Substitutions in a minibinder against an ArsR/SmtB family transcription factor

The target was a metalloregulator ArsR/SmtB family transcription factor from Streptosporangium.

Target sequence: MTPRSTVCAHADLTSHSSTKVTACPNAPCSPFLAAERVQSIRRALPTEQVVQELAQVFALLADPGRLRLTAALLHAGEMCVRDLAAVTGQSMSATSCALRLLRAHHVVQVRRAGRLAHYRLADSHMRMLFAQAITHIGHETDTRHGE

Starting binder sequence: SDDEEEIDKFNLSRHERALLKFLQYVLNDKEASKAVKILILIAMYIIARRSGNKEAINFVYRKAKKFFSQ

A model of the two together, with the target as the first chain:
Amino acid sequence: MTPRSTVCAHADLTSHSSTKVTACPNAPCSPFLAAERVQSIRRALPTEQVVQELAQVFALLADPGRLRLTAALLHAGEMCVRDLAAVTGQSMSATSCALRLLRAHHVVQVRRAGRLAHYRLADSHMRMLFAQAITHIGHETDTRHGE
Amino acid sequence: SDDEEEIDKFNLSRHERALLKFLQYVLNDKEASKAVKILILIAMYIIARRSGNKEAINFVYRKAKKFFSQ
Repeated sequence: MTPRSTVCAHADLTSHSSTKVTACPNAPCSPFLAAERVQSIRRALPTEQVVQELAQVFALLADPGRLRLTAALLHAGEMCVRDLAAVTGQSMSATSCALRLLRAHHVVQVRRAGRLAHYRLADSHMRMLFAQAITHIGHETDTRHGE
Repeated sequence: SDDEEEIDKFNLSRHERALLKFLQYVLNDKEASKAVKILILIAMYIIARRSGNKEAINFVYRKAKKFFSQ
């Protein structure tokens, strides 16, 4: 149920010619922005390309399976696809698909040794950032449990 | 800001510049949690790496070092 109308109850009893019930302030109490304000905000928004690229980066990070793979690589340094699948408990195909996406975003690098593809986090800075994220999250969790 | 002026000097595409400026703004937000800021730093680094611009990469790394030294 709409718990209230922005139309005043006494306005319901008022003739429609009293639609200068601006004292029943639809216009001054509008819950919506004026058209000029809407257009001003629209002009200030990021371009669609910027929004899509930002969303892609966060979507990359928002997957538990992909995060488990980066954690495994951080711990082991370098791993082949089969070992990554075994450690993370994911299928070979899901692991391979996730690694290709991470590689496309320059989060991991691949090195071939014969028939095996070995993956690692892309550089020392990438390793440092993920290590720091795990450390800070682990600290917060341990503090909560210690209380 | 000084950070926005610095980013403007990097040889980046217009959209890469806009992305880094936006994420830098979020990084400086006092209301954002530490966890959010860590994710922002990772996102900034991914974007900088994809750009191939060494100055942008170094910029993000400096911000990360400062953040984690606090």

Every structure and binding outcome reported here was predicted computationally, and none was measured.

(1) H15R, A18E and I42L were made together in the starting binder, the first baseline. In helix 2, His15 had hydrogen-bonded to target Gln49 and Glu53, and Ala18 had grazed target Val50. In helix 3, Ile42 had packed against target Leu61, Leu129 and Phe130. So edited, the binder was predicted to bind more strongly, and it became the baseline. Arg15 formed a salt bridge with Glu53 and lay against Gln49 and Val50, while Glu18 and Leu42 kept their predecessors' partners. The new charge pair or a better fit of leucine may have helped, but no substitution was tested alone.

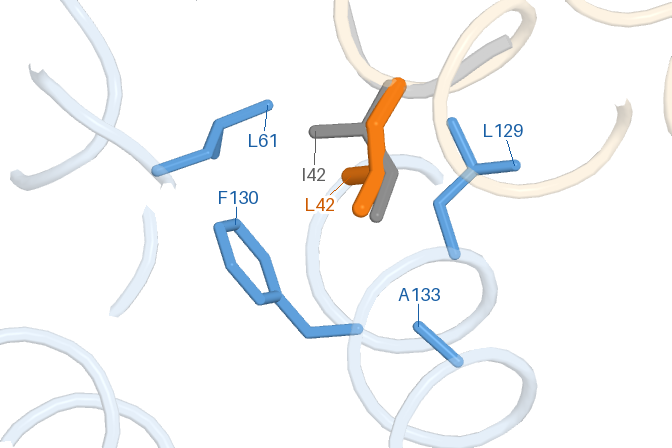
I42L beside target Leu61, Leu129, Phe130 and Ala133, with the old side chain in gray, the new one in orange and target residues in blue. These views use one predicted model apiece and draw its polar contacts as dashes; the text goes by what most predictions agree on, which may be fewer bonds.

(2) Y61A shortened a helix 4 residue that had rested on target His125. Under this substitution the modelled interface became stronger, and Ala61 was carried forward. Alanine still touched His125. Binder Arg49 gained a hydrogen bond to the backbone of target His106, while binder Leu23 lost contact with target Phe58. Removing the bulky ring may have let the binder settle more favorably.

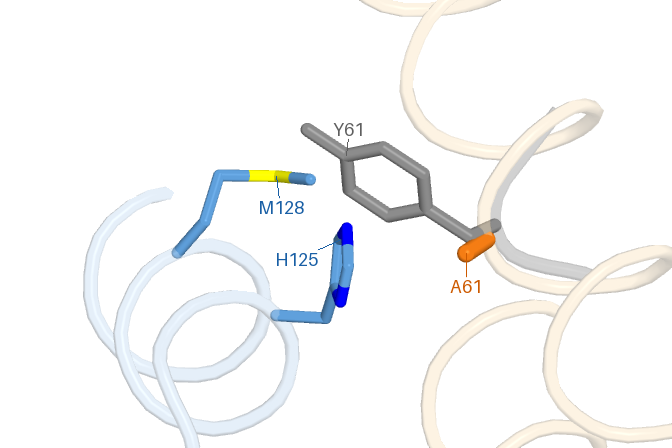
Y61A with target His125 and Met128.

(3) L19D, Y45F and I47W were combined. Leu19 of helix 2 had packed on target Val50, Glu53 and Leu54. In helix 3, Tyr45 had hydrogen-bonded to target Asp123 and lain against His125, Met126 and Leu129, and Ile47 had touched target Val57. The set was a large predicted loss for binding and was discarded. No reliable bound arrangement emerged, so new contacts could not be assigned. A carboxylate beside nonpolar residues and Glu53, the missing tyrosine hydroxyl and crowding by tryptophan were all plausible causes.

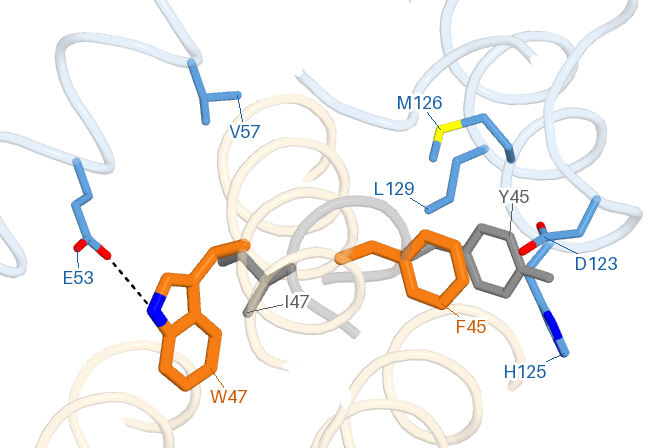
Y45F and I47W with target Glu53, Val57, Asp123, His125, Met126 and Leu129.

(4) The next variant carried R15N, R50K and A64R. Arg15 and Arg50 had each formed a salt bridge with target Glu53, and had also touched target Val50 and the His105–His106 pair, respectively. Ala64 of helix 4 had brushed target Met128 and Leu129. The variant's computed affinity was far lower than that of the baseline, which was retained. Asn15 made only glancing contacts, and Lys50 kept only His106. Arg64 hydrogen-bonded to target His125 and packed on Met128 and Leu129, both of which binder Phe68 lost. Breaking both salt bridges or displacing Phe68 could have accounted for the decline.

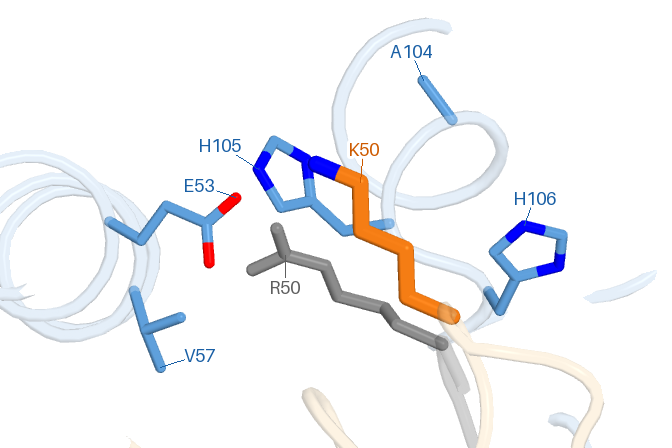
R50K with target Glu53, Val57, Ala104, His105 and His106.

(5) K34D, L41F and A61I were applied together. In helix 3, Lys34 had leaned on target His136 and Leu41 had skimmed target Leu129, while Ala61 had touched target His125. The predicted outcome was a loss of affinity, and none was kept. All three new residues retained the same partners. Elsewhere, binder Leu23 and Ile40 reached target Phe58 and binder Arg50 hydrogen-bonded to target His105, but Arg49 lost its bond to target His106. Renewed bulk at position 61 may have reversed the benefit of alanine, although the other substitutions could also have been responsible.

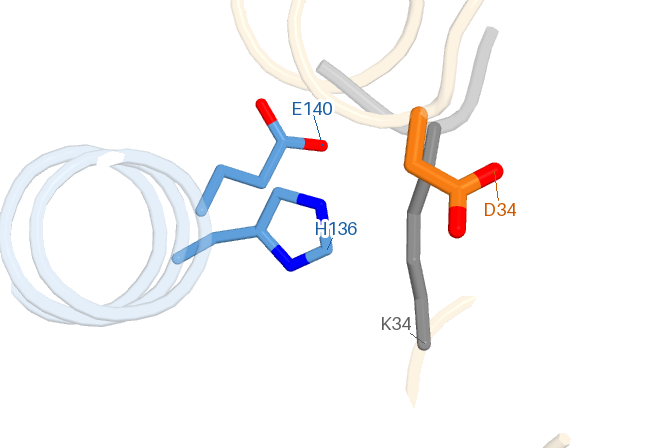
K34D with target His136 and Glu140.

(6) A35F enlarged a helix 3 residue that had only just reached target Glu140. With this substitution, the binder was expected to bind about as strongly as before, and the baseline stood. Phe35 packed against target Ala133, His136 and Ile137. The site evidently had room for a ring, but the added contact brought no clear benefit.

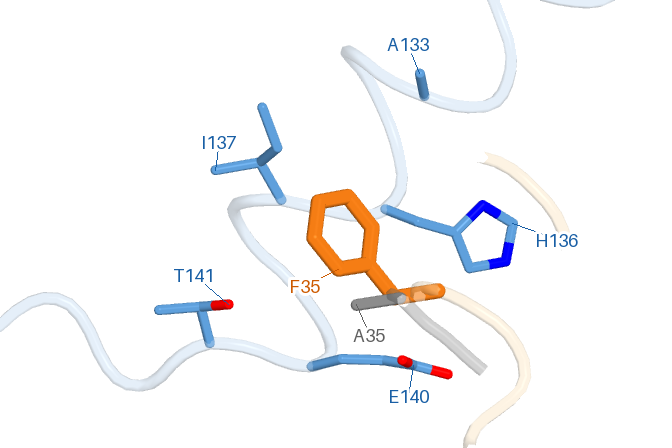
A35F with target Ala133, His136, Ile137, Glu140 and Thr141.

(7) L19A trimmed the helix 2 leucine that had lain against target Val50, Glu53 and Leu54. The modelled interface became neither appreciably stronger nor weaker, and Leu19 was retained. Ala19 lost Val50 but kept the other two partners. Binder Leu23 regained target Phe58, while Arg49 lost its bond to target His106 and Arg50 its packing on Glu53. The full leucine side chain appeared dispensable, perhaps because these shifts offset one another.

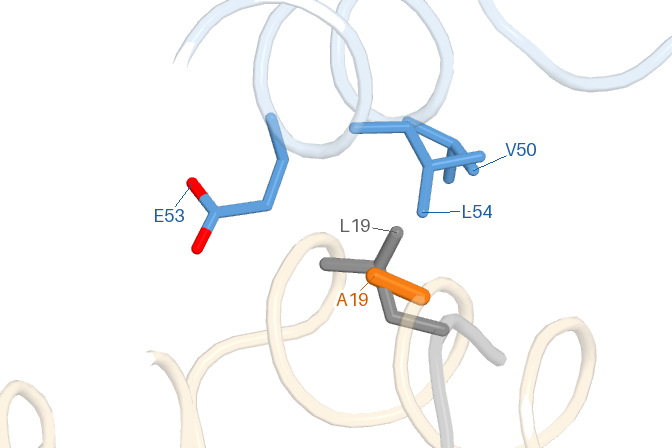
L19A with target Val50, Glu53 and Leu54.

(8) F22W replaced a helix 2 ring that had rested on target Leu54. The substitution was predicted to be roughly binding-neutral and was not adopted. Trp22 also rested on Leu54, suggesting that either aromatic residue could cover it.

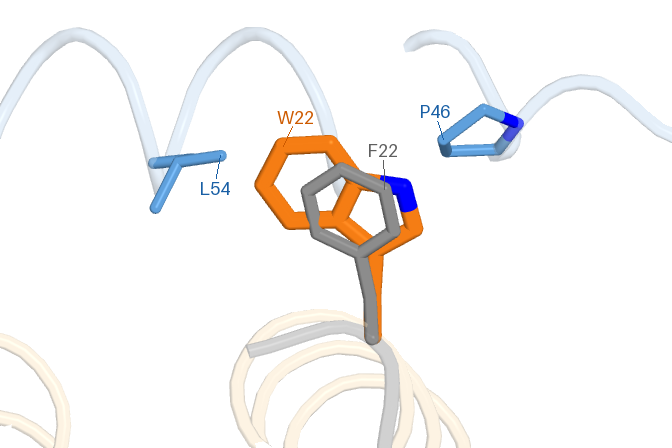
F22W with target Pro46 and Leu54.

(9) K34Y exchanged the helix 3 lysine beside target His136 for an aromatic residue. The variant's computed affinity was about the same as that of the baseline, which remained in place. Tyr34 kept the His136 contact, so a positive charge seemed unnecessary there. Binder Arg50 lost its packing and salt bridge with target Glu53 at no evident cost.

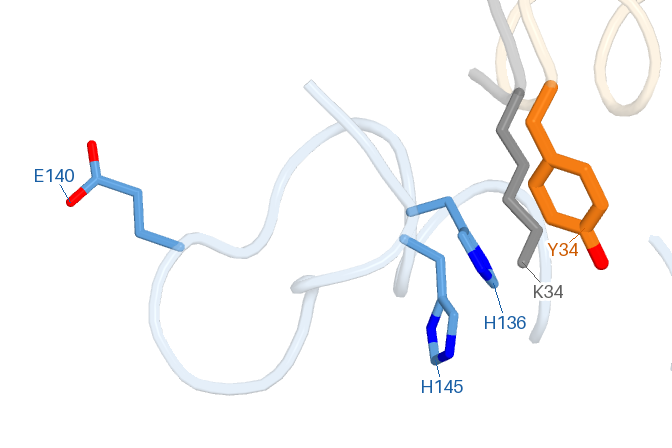
K34Y with target His136, Glu140 and His145.

(10) L42K altered the helix 3 residue that had sat among target Leu61, Leu129 and Phe130. The predicted outcome was a large loss of affinity, and Leu42 was kept. Lys42 touched the same three residues. Binder Leu39 gained contacts with target Phe58 and Leu61, and Arg49 lost its bond to target His106. The likely cause was burial of a charged amine in a nonpolar pocket that had accommodated both isoleucine and leucine.

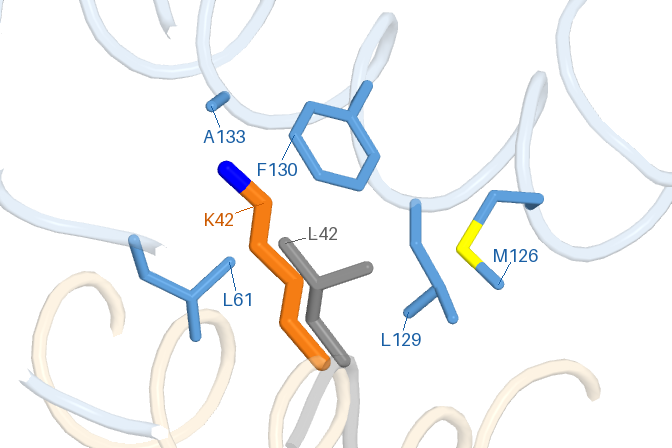
L42K with target Leu61, Met126, Leu129, Phe130 and Ala133.

(11) L23I moved the side-chain branch of a helix 2 residue that had packed on target Leu54. Edited this way, the binder was predicted to bind less strongly, and the baseline was unchanged. Ile23 made no consistent contact with the target. Binder Leu19 and Arg50 also stopped packing on target Glu53, and Arg49 lost its bond to target His106. Branching nearer the backbone probably kept isoleucine from reaching Leu54.

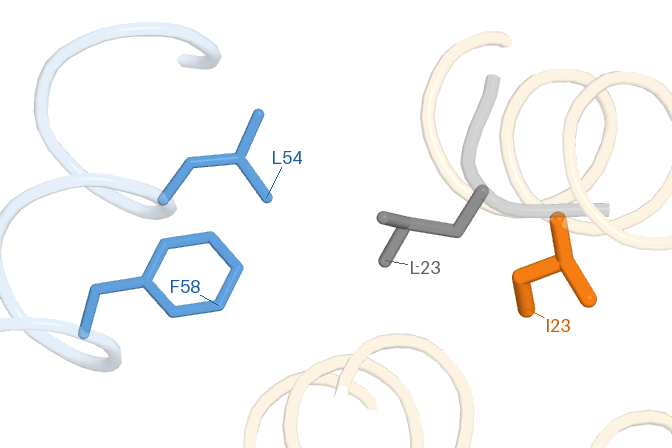
L23I with target Leu54 and Phe58.

(12) I46V removed one carbon from a helix 3 residue that had contacted target Leu61, Val107 and Met126. Under this substitution the modelled interface became weaker, so Ile46 was retained. Val46 kept Val107 and Met126 but touched target Val57 instead of Leu61. The shorter side chain presumably left this hydrophobic pocket underfilled.

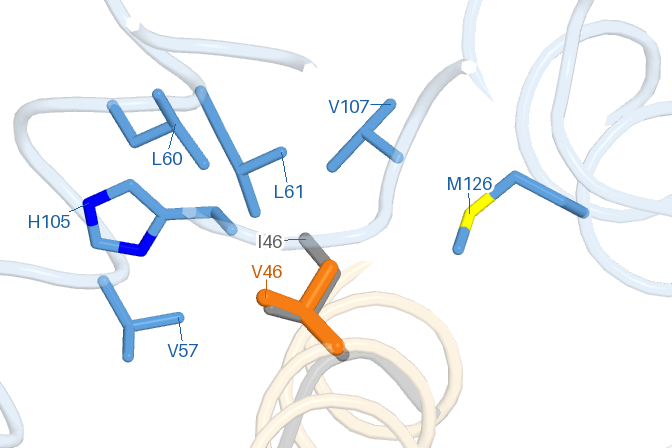
I46V with target Val57, Leu60, Leu61, His105, Val107 and Met126.

(13) K65D reversed the charge of a helix 4 residue that had made no lasting contact with the target. The substitution was a predicted gain for binding and joined the baseline. Asp65 packed against target His125 and hydrogen-bonded to it. A short carboxylate is a good acceptor for a histidine ring NH, which probably explained the gain.

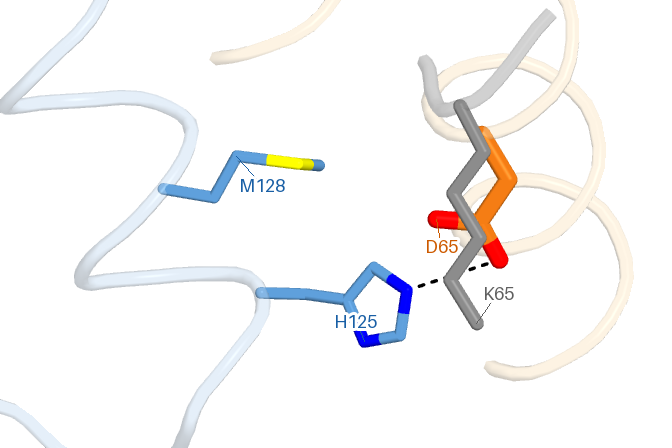
K65D with target His125 and Met128.

(14) R49K changed a helix 3 arginine that had formed a salt bridge with target Asp123, touched Ala122 and hydrogen-bonded to the His106 backbone. The variant's expected affinity was about equal to the baseline's, and Arg49 stayed. Lys49 preserved only the salt bridge. This suggested that the charge pair was sufficient, and that loss of the backbone bond was unlikely by itself to explain earlier declines.

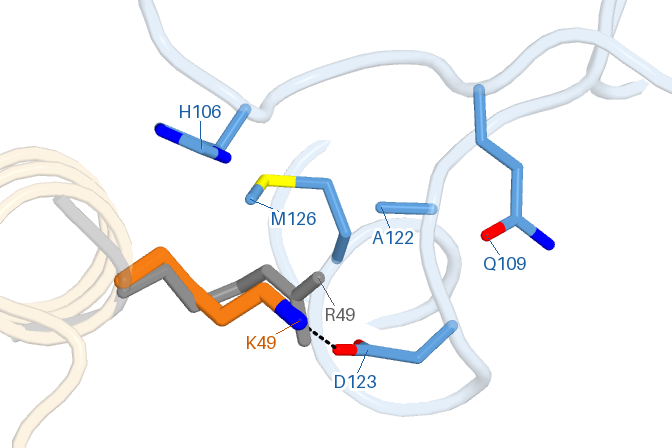
R49K with target His106, Gln109, Ala122, Asp123 and Met126.

(15) A35F was retested on the Asp65 baseline, where Ala35 had lightly touched target His136. The predicted outcome was essentially no change in affinity, and alanine was kept. Phe35 again covered target Ala133, His136 and Ile137, and the contacts did not explain why this brought no advantage.

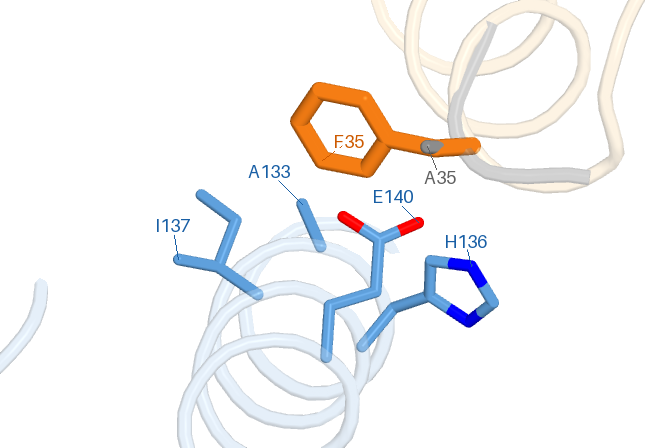
A35F with target Ala133, His136, Ile137 and Glu140.

(16) F22W was also repeated on this baseline, in which Phe22 had still lain on target Leu54. With tryptophan there, the binder was predicted to bind about as strongly, and Phe22 was retained. Trp22 reached target Pro46 as well as Leu54, but this apparently peripheral contact added little.

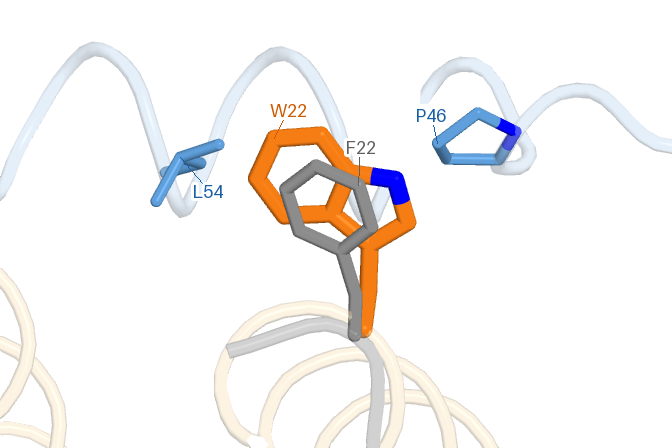
F22W with target Pro46 and Leu54.

The best design was variant 13, which carried H15R, A18E, I42L, Y61A and K65D. Its interface was modelled with confidence, and its predicted binding was far stronger than that of the starting binder.

Final binder sequence: SDDEEEIDKFNLSRRERELLKFLQYVLNDKEASKAVKILILLAMYIIARRSGNKEAINFVARKADKFFSQ

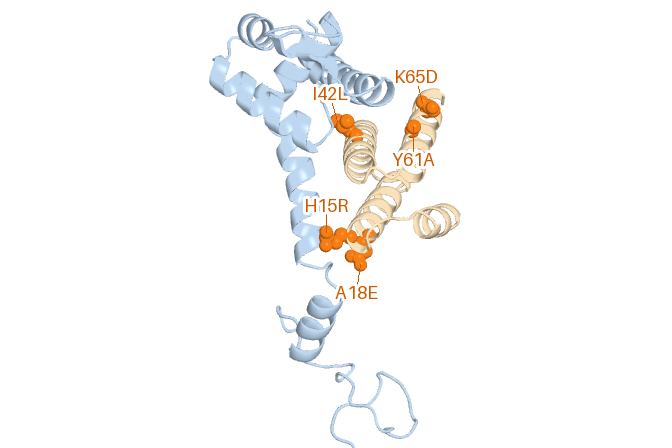
The whole final complex, with the target in pale blue, the binder in pale orange and side chains that differ from the start as orange spheres.

Overall, the predictions favored well-fitted aliphatic side chains at the hydrophobic center: binder Leu42 against target Leu61, Leu129 and Phe130, Ile46 against target Leu61, Val107 and Met126, and Leu23 against target Leu54. Beside target His125, they favored a small residue at binder position 61 and a hydrogen-bonding aspartate at 65.

The favored design also paired binder Arg15 with target Glu53, and Tyr45 and Arg49 with target Asp123, although lysine served equally at 49. Binder Arg50 lay on target His105 and His106, and Phe68 on target Met128, Leu129 and Gln132. Positions 15, 45 and 50 were changed only in combinations, so their individual importance remained uncertain. Alanine at 19, tryptophan at 22, tyrosine at 34 and phenylalanine at 35 were tolerated without benefit. The predictions argued against a buried charge at 42, a shorter side chain at 46, branching near the backbone at 23 and a bulky ring at 61.